Biochemist: Which surface of the flagellar secretion chaperone FliS does this nanobody cover? Here are the starting sequences.

Target, FliS from Gammaproteobacteria: MNALHQYQAVNTQTSVIDVDRHRLIQLLFEGALERINMAKARIQASDFEGKNRLINKSIEIVSGLRSFLNIEEGQELASNLSDLYAYIERRLFEANVKNDIEILEEVAGHLRKVKEGWDGIREEALEQGIV

Nanobody binder: QLQLVESGGGLVQAGGSLRLSCTASGFTESMGWFRQGPGKEREFVASIRWSDGSTNYADSVKGRFTISRDNAKNTLYLQMNSLKSEDTAVYYCAANITDGSYEEAWGILADYWGKGTRVTVSS

Predicted starting complex, target first:
């Protein structure tokens, strides 16, 4: 399985190489997870405006992860990831409406698992000299 | 809630210099500059992390532009030297509530954006 081909280039002008694309996706996972975790703290502190901004940004980031998938070359894996991201977006919206920390924890769990797989591909690519 | 206010844009001749400012109304972890030229997509210019002052620059501006900060004023600066016609753009200040990550994330992670300040470089 070649997960590097599952994501399209983010910037086609001066951006270079698959290494930048892989790192960009890592940063999107990290950014979404950080904001989801901060949103849990904002709910606990009754900072609902801050929570709203964090969750909405998390949804935007996950939408970015989804939009960068290459469904045509990614086969069933890319399609399954797209469905998972869509589910995560819906759950984040629900968590935002309900101020539901348990949903935020569920979503973070899904994102961590996908991120672990993504991180592992980079180590394999570096060992093989592909990047 | 968090407001970013840019200033310092204007008309300048090629080869000239201009200094942009961006004042944040509250706490941010990192700030940066993006620009959008005529008919182009918004692109990263430079960023700085508030905690340690580390910086990143787009290749197209490296050596000509310098990003800096004034923590006491919560203000970000962009010193633009040796300006070229291709530097003509609306320049946007952006803020990220997490550190470091948005300079590599093409602006997707930016949590707040200013309204922009126009820079026109004439030949």
């Amino acid at each position: 399985m070649n997960a590097l081909h599952q994501y399209q280039a983010v910037n086609t002008q001066t951006s270079v190489i698959d290494v930048d694309r892989h790192r960009l996706i890592q940063l999107l996972f990290e950014g979404a997870l950080e904001r989801i975790n901060m949103a849990k703290a904002r709910i606990q502190a009754s900072d609902f405006e801050g929570k709203n901004r964090l969750i909405n940004k998390s949804i935007e980031i996950v939408s970015g992860l989804r939009s960068f998938l290459n469904i045509e070359e990614g086969q069933e894996l890319a399609s399954n990831l797209s469905d998972l991201y869509a589910y995560i977006e819906r759950r984040l919206f629900e968590a935002n409406v309900k101020n539901d920390i348990e949903i935020l924890e569920e979503v973070a769990g899904h994102l961590r698992k996908v991120k672990e797989g993504w991180d592992g591909i980079r180590e394999e690519a570096l060992e093989q000299g592909i990047v | 809630q968090l407001q970013l206010v840019e200033s310092g844009g204007g008309l300048v001749q090629a080869g000239g210099s201009l200094r942009l400012s961006c004042t944040a109304s509250g706490f941010t972890e990192s700030m940066g500059w993006f620009r959008q030229g005529p008919g182009k997509e918004r692109e990263f210019v430079a960023s700085i992390r508030w905690s340690d002052g580390s910086t990143n620059y787009a290749d197209s501006v490296k050596g000509r532009f310098t990003i800096s900060r004034d923590n006491a004023k919560n203000t970000l600066y962009l010193q633009m030297n040796s300006l070229k016609s291709e530097d003509t753009a609306v320049y946007y200040c952006a803020a990220n509530i997490t550190d470091g990550s948005y300079e590599e994330a093409w602006g997707i992670l930016a949590d707040y954006w200013g309204k922009g300040t126009r820079v026109t470089v004439s030949s």

Structural biologist: It covers a helical face, where target Leu27, Leu28, Ile61 and Phe68 offer hydrophobic surface alongside charged Glu34, Arg35 and Lys57. The binder reaches it through its CDR3 loop. Numbering is sequential along each chain, with no antibody scheme. All structures and binding effects here are computed, not measured.

Biochemist: What happens with Ile108→Trp and Leu109→Gly in the binder?

Structural biologist: The pair is predicted to be severely damaging. Binder Ile108 rests against target Leu28 and Phe68, and Leu109 against target Leu28 and Ile61, while their backbones hydrogen-bond to target Lys57 and Arg35, respectively. The new design cannot be placed reliably. Tryptophan may crowd the patch, and glycine may leave a cavity.

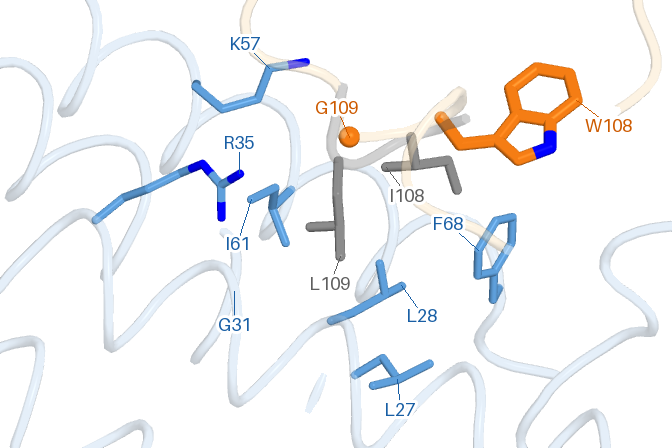
Ile108→Trp and Leu109→Gly on the earlier pose near target Leu28, Ile61 and Phe68, with old side chains gray, new ones orange and target residues blue. Here and below, any dashes link polar atoms that lie close in one sampled model; the description keeps to bonds found in a majority of the models.

Biochemist: And Thr98→Ile with Ser101→Val?

Structural biologist: That is a predicted loss. Binder Thr98 lies against target Glu34 and hydrogen-bonds to target Arg35, while binder Ser101 contacts target Leu27. Both substitutions remove a hydroxyl, which could cost a polar interaction, though the new arrangement is uncertain.

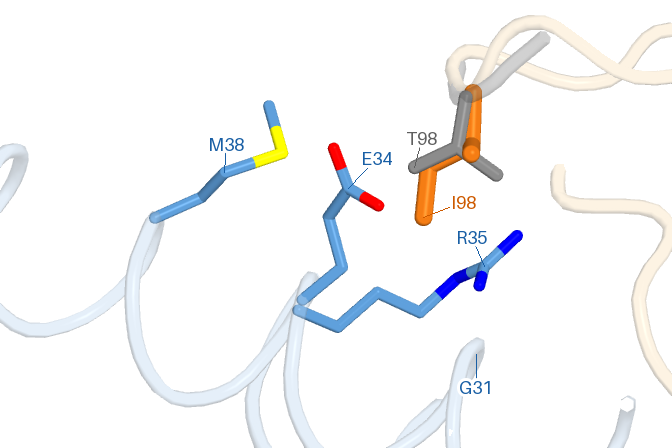
Thr98→Ile beside target Glu34, Arg35 and Met38.

Biochemist: What about Thr98→Glu and Ser101→Ile?

Structural biologist: They are predicted to destabilize the complex. Glutamate could in principle pair with target Arg35, but it replaces a threonine touching target Glu34, so repulsion is plausible. No dependable pose emerges to settle that.

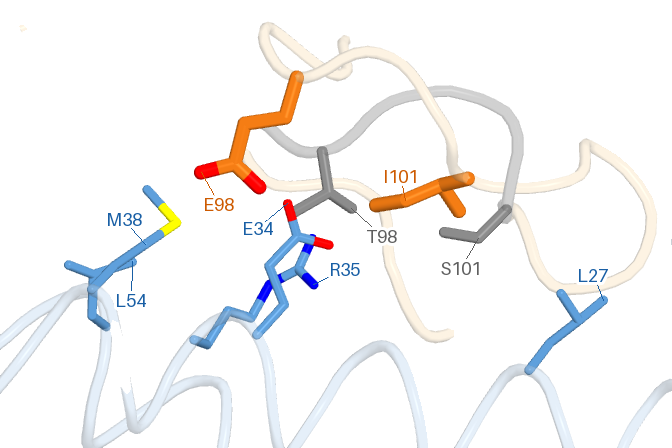
Thr98→Glu and Ser101→Ile with target Leu27, Glu34 and Arg35.

Biochemist: How does Thr98→Trp fare with Glu104→Val?

Structural biologist: The predicted effect is negative, and the new contacts are unresolved. Tryptophan may be too large for threonine's place by target Glu34 and Arg35. Binder Glu104 leans on target Leu27, which the shorter valine might not reach.

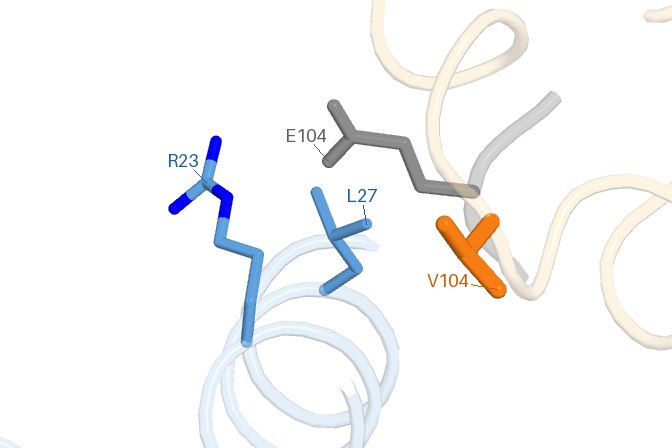
Glu104→Val overlaid on the earlier pose, near target Arg23 and Leu27.

Biochemist: What do Ala110→Glu and Asp111→Glu do?

Structural biologist: They bring a large predicted loss. The backbone of binder Ala110 hydrogen-bonds to target Lys57, and binder Asp111 forms a salt bridge with target Arg35. Without a trustworthy new pose, I can only infer that bulk at 110 disturbs the backbone, or that a longer acid at 111 misplaces the charge.

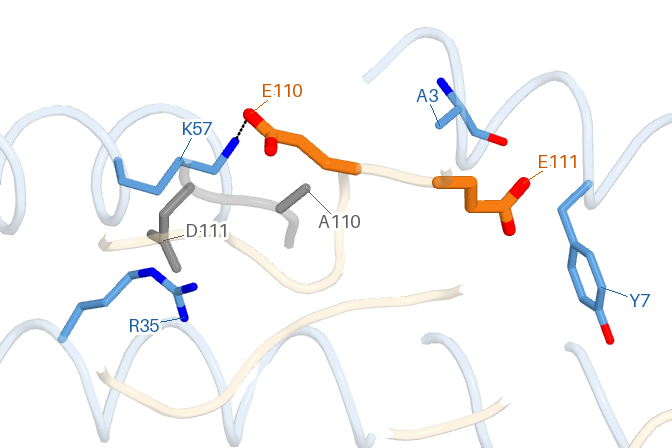
Ala110→Glu and Asp111→Glu with target Arg35 and Lys57.

Biochemist: And Ala105→Phe with Asp111→Asn?

Structural biologist: This design is predicted to be strongly deleterious, and its placement is unclear. Asparagine resembles aspartate in shape but lacks the charge for a salt bridge to target Arg35. Binder Ala105 only grazes target Leu24, Leu27 and Leu28, yet that need not mean a ring fits there.

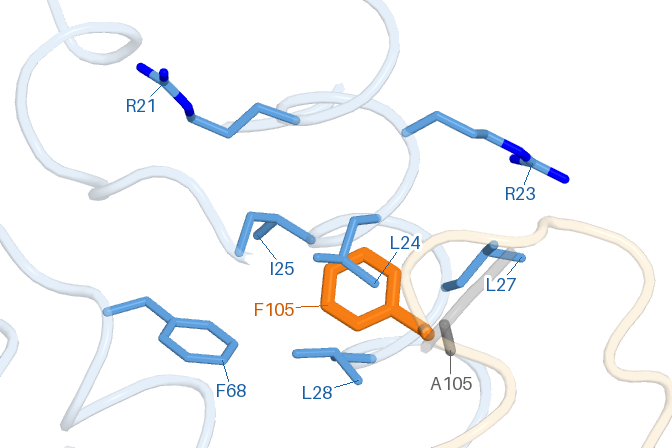
Ala105→Phe overlaid on the earlier pose, among target Leu24, Leu27 and Leu28.

Biochemist: What comes of Ser101→Met and Leu109→Asn?

Structural biologist: They are predicted to be damaging, with no convincing pose. Methionine lengthens the side chain next to target Leu27, while asparagine replaces the leucine covering target Leu28 and Ile61. Burying an amide without hydrogen-bond partners is generally costly and may contribute here.

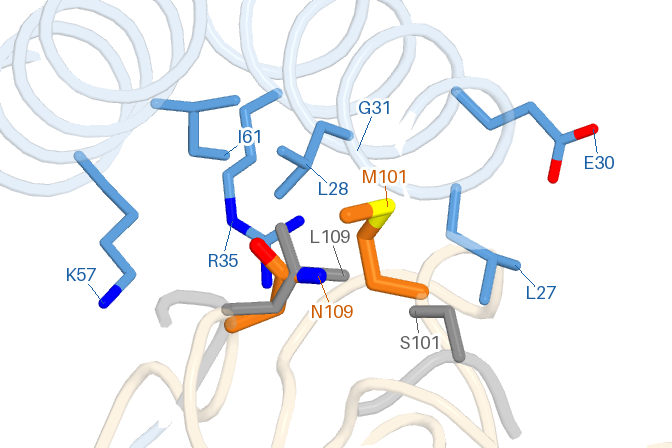
Leu109→Asn and Ser101→Met with target Leu27, Leu28 and Ile61.

Biochemist: How about Asn96→Glu and Tyr102→Ile?

Structural biologist: The pair is predicted to be advantageous, and both substitutions enter the baseline, our best design so far. The contacts don't explain why. Binder Asn96 hydrogen-bonds to target Arg35, whereas glutamate merely brushes it, and neither residue at 102 holds a consistent target contact. Longer-range attraction between glutamate and arginine is one possibility.

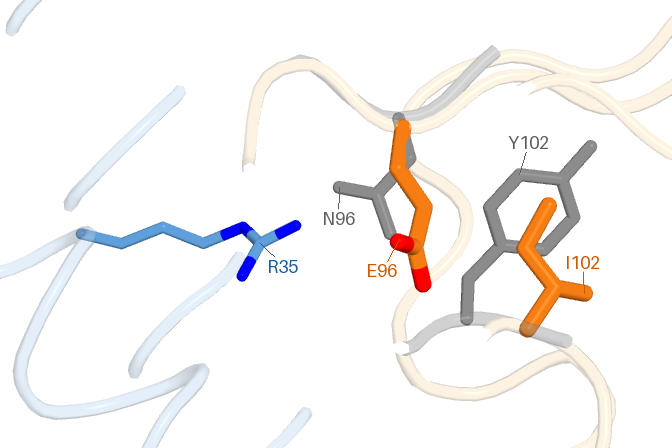
Asn96→Glu and Tyr102→Ile with target Arg35.

Biochemist: From that baseline, what about Ser101→Met and Tyr112→Gly?

Structural biologist: The predicted effect is strongly negative, and the binder's position becomes uncertain. Binder Ser101 has no persistent contact in this baseline, but Tyr112 lies against target Arg53. Glycine removes that ring and may loosen the base of the loop, although methionine could share the blame.

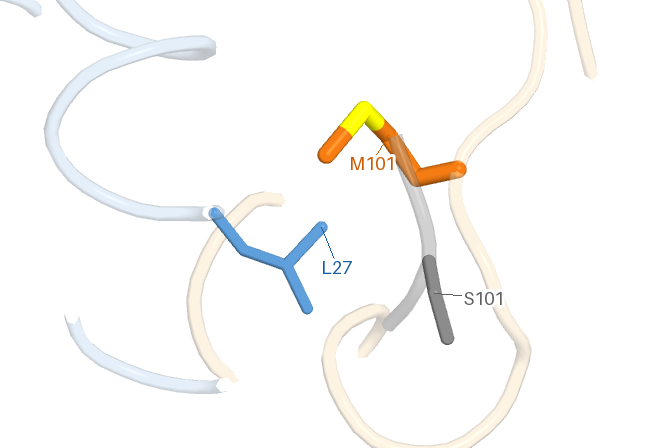
Ser101→Met near target Leu27.

Biochemist: And Glu29→Arg with Ile97→Tyr?

Structural biologist: Together they are predicted to be neutral, so neither is kept. Binder position 29, in CDR1, goes from no lasting contact to a salt bridge with target Glu34. Binder Ile97 only skims target Arg35, Met38 and Leu54, while tyrosine settles against the latter two. The added contacts may be offset by the cost of shedding water and ordering side chains.

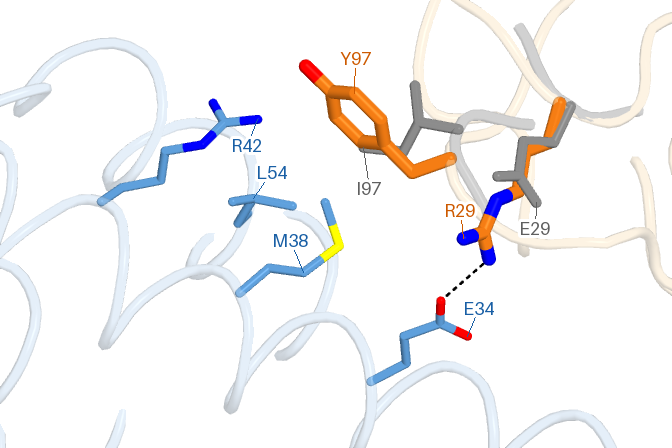
Ile97→Tyr and Glu29→Arg with target Glu34, Met38 and Leu54.

Biochemist: What follows from Glu96→Arg and Thr98→Ser?

Structural biologist: A predicted loss, with a shifted pose. Binder position 96 gives up its faint contact with target Arg35, perhaps through repulsion between arginines. Serine at 98 keeps the hydrogen bond to target Arg35 but loses the packing against target Glu34, suggesting a role for threonine's methyl group.

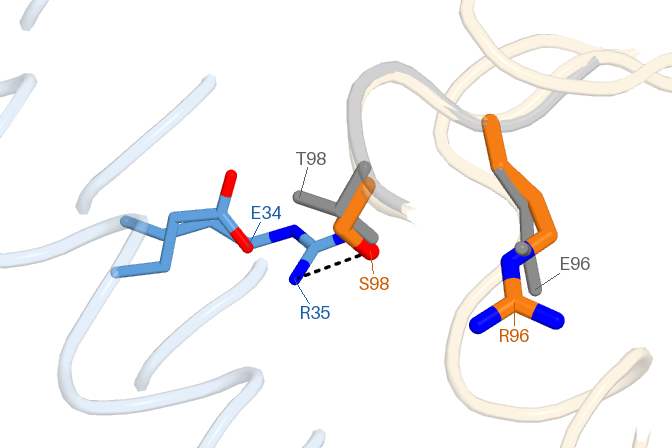
Thr98→Ser and Glu96→Arg near target Glu34 and Arg35, with the old binder laid onto the new pose.

Biochemist: And Thr98→Arg with Ala110→Tyr?

Structural biologist: They are predicted to destabilize the complex greatly, leaving no credible pose. Arginine puts positive charge where threonine hydrogen-bonds to target Arg35, and tyrosine adds a ring where the binder's backbone meets target Lys57. Either could push the loop away.

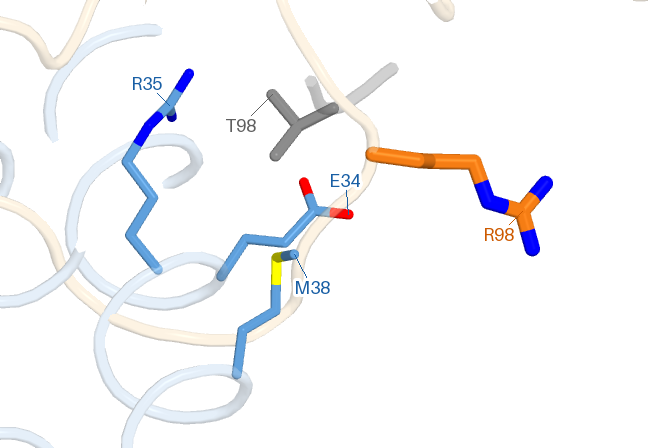
Thr98→Arg overlaid on the earlier pose, by target Glu34, Arg35 and Met38.

Biochemist: What about Glu96→Ser and Ala110→Gly?

Structural biologist: That is a large predicted gain, and this design becomes the baseline. Binder Ser96 hydrogen-bonds to target Arg35, which glutamate hardly reaches, and Gly110 keeps the backbone bond to target Lys57. Elsewhere, binder Thr98 gains packing against target Gly31, while binder Asp99 gains a salt bridge to target Arg23 and contact with target Leu27. Smaller residues may let the loop seat more closely, but neither substitution can be credited alone.

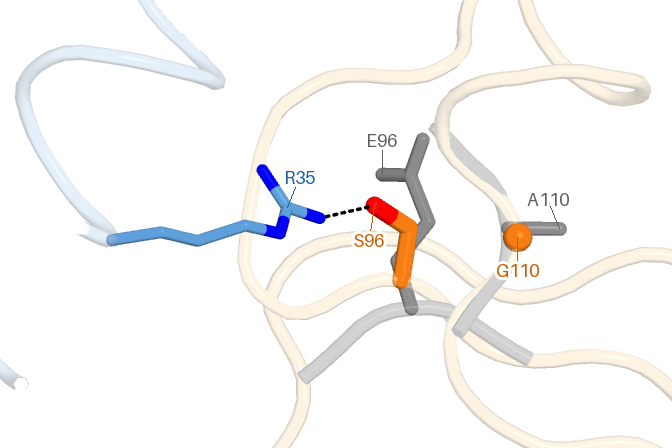
Ala110→Gly and Glu96→Ser with target Arg35.

Biochemist: How do Ser96→Arg and Ile102→Tyr compare with that?

Structural biologist: They are predicted to be highly deleterious, with no reliable placement. Arginine replaces serine's hydrogen bond to target Arg35 with a potentially repulsive charge. Binder Ile102 now nestles against target Arg23, Leu24 and Leu27, where the original tyrosine may fit poorly.

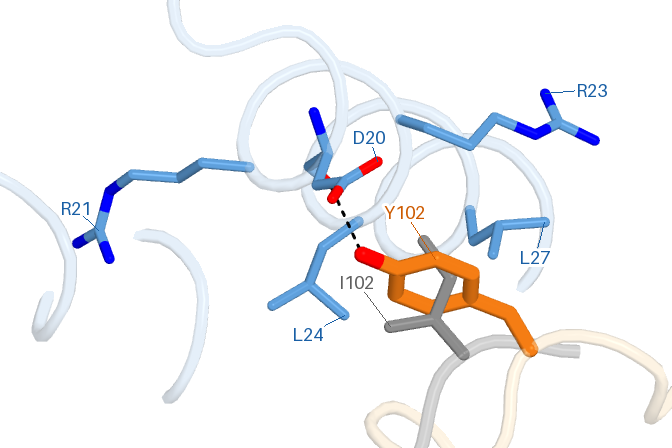
Ile102→Tyr near target Arg23, Leu24 and Leu27.

Biochemist: And Ile102→Trp with Glu104→Val?

Structural biologist: The predicted loss is large. Tryptophan may overfill isoleucine's site on target Arg23, Leu24 and Leu27, and valine may forfeit the contact binder Glu104 now makes with target Leu24. The modelled complex is too uncertain to separate these ideas.

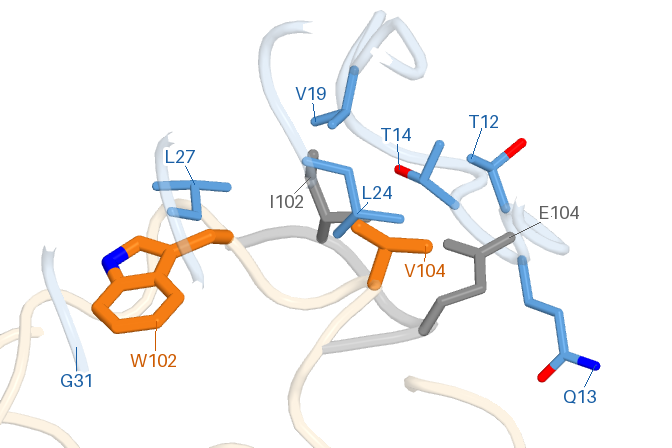
Ile102→Trp and Glu104→Val with target Val19, Leu24 and Leu27.

Biochemist: What do Thr98→Ile and Ser101→Val do on this baseline?

Structural biologist: Here they are predicted to be severely damaging, again without a clear pose. Binder Ser101 only brushes target Leu27, whereas Thr98 fits against target Gly31 and Glu34 and hydrogen-bonds to target Arg35. That makes losing threonine the likelier cause, though it is not isolated.

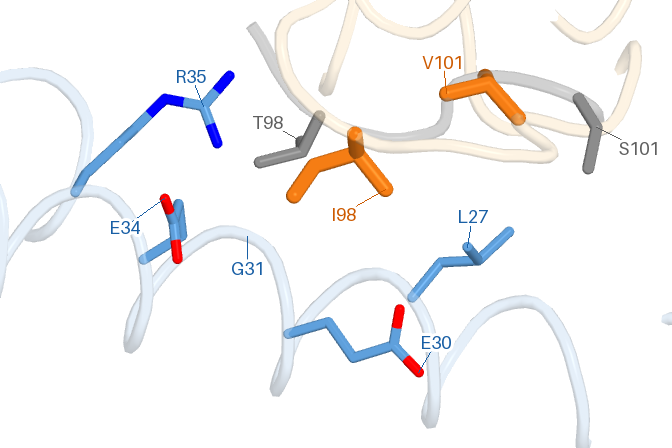
Thr98→Ile and Ser101→Val with target Leu27, Gly31, Glu34 and Arg35.

Biochemist: What about Thr98→Gly and Leu109→Ile?

Structural biologist: The predicted effect is sharply negative, and the new geometry is unresolved. Glycine strips away the side chain facing target Gly31, Glu34 and Arg35. Binder Leu109 covers target Leu27, Leu28 and Ile61; isoleucine is similarly hydrophobic, but branches nearer the backbone and might disturb that fit or the backbone bond to target Arg35.

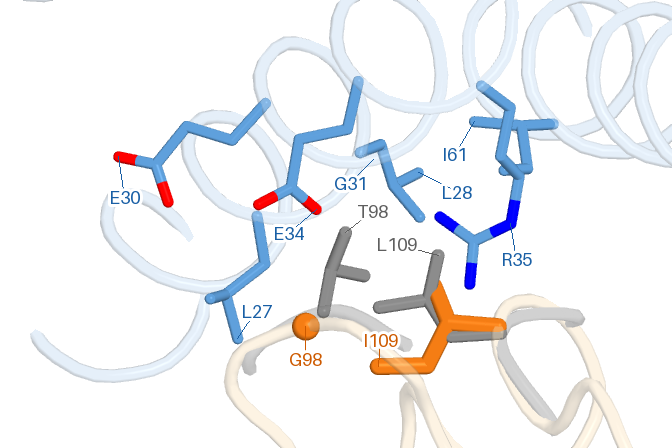
Leu109→Ile and Thr98→Gly with target Leu28, Glu34, Arg35 and Ile61.

Biochemist: And Ile102→Asn with Gly107→His?

Structural biologist: They are predicted to be tolerated, with little net change, so the baseline stays. Asparagine retains contact with target Leu24 but loses target Arg23 and Leu27. Binder Ala105 picks up packing against that Leu27, possibly compensating. Histidine, like glycine, scarcely touches target Glu60.

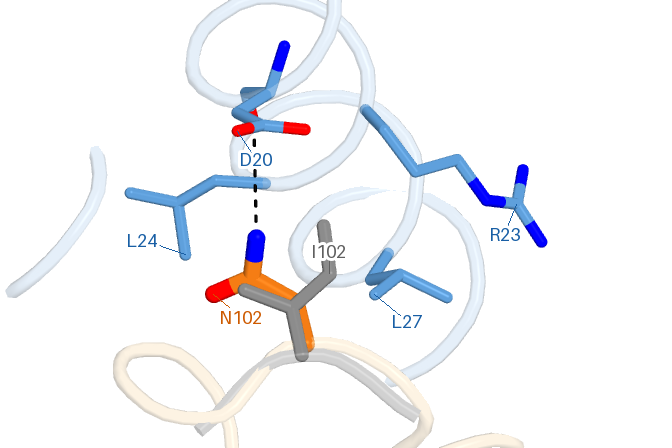
Ile102→Asn near target Arg23, Leu24 and Leu27.

Biochemist: Which design is best overall?

Structural biologist: The one carrying Asn96→Ser, Tyr102→Ile and Ala110→Gly. It represents a large predicted gain over the start, with moderate confidence in its modelled interface.

Its sequence: QLQLVESGGGLVQAGGSLRLSCTASGFTESMGWFRQGPGKEREFVASIRWSDGSTNYADSVKGRFTISRDNAKNTLYLQMNSLKSEDTAVYYCAASITDGSIEEAWGILGDYWGKGTRVTVSS

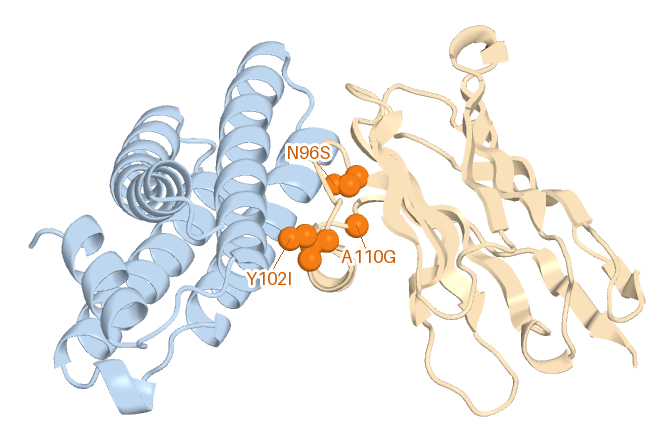
The whole final complex, with the target pale blue, the binder pale orange and side chains that differ from the start as orange spheres.

Biochemist: So what does this target want from a binder?

Structural biologist: The predictions favor surrounding target Arg35 with polar partners: the binder's small hydroxyl residues Ser96 and Thr98, and its acidic Asp111. They favor aliphatic Ile108 and Leu109 over target Leu27, Leu28, Ile61 and Phe68, with a tiny residue at binder position 110, whose backbone meets target Lys57. Binder Asp99 pairs with target Arg23, while binder Ile97, Ile102, Glu104 and Tyr112 add packing. Tyrosine at 97 and asparagine at 102 appear tolerable in their respective designs.

Because the substitutions come in pairs, rules for single positions remain inferences. Still, the predictions argue against arginine at 96, replacing Thr98 or Leu109, large rings at 102 or 108, bulk at 110, altering Asp111, and reducing Tyr112 to glycine. They favor a compact, closely fitting loop that covers the hydrophobic patch while satisfying target Arg35 and Lys57.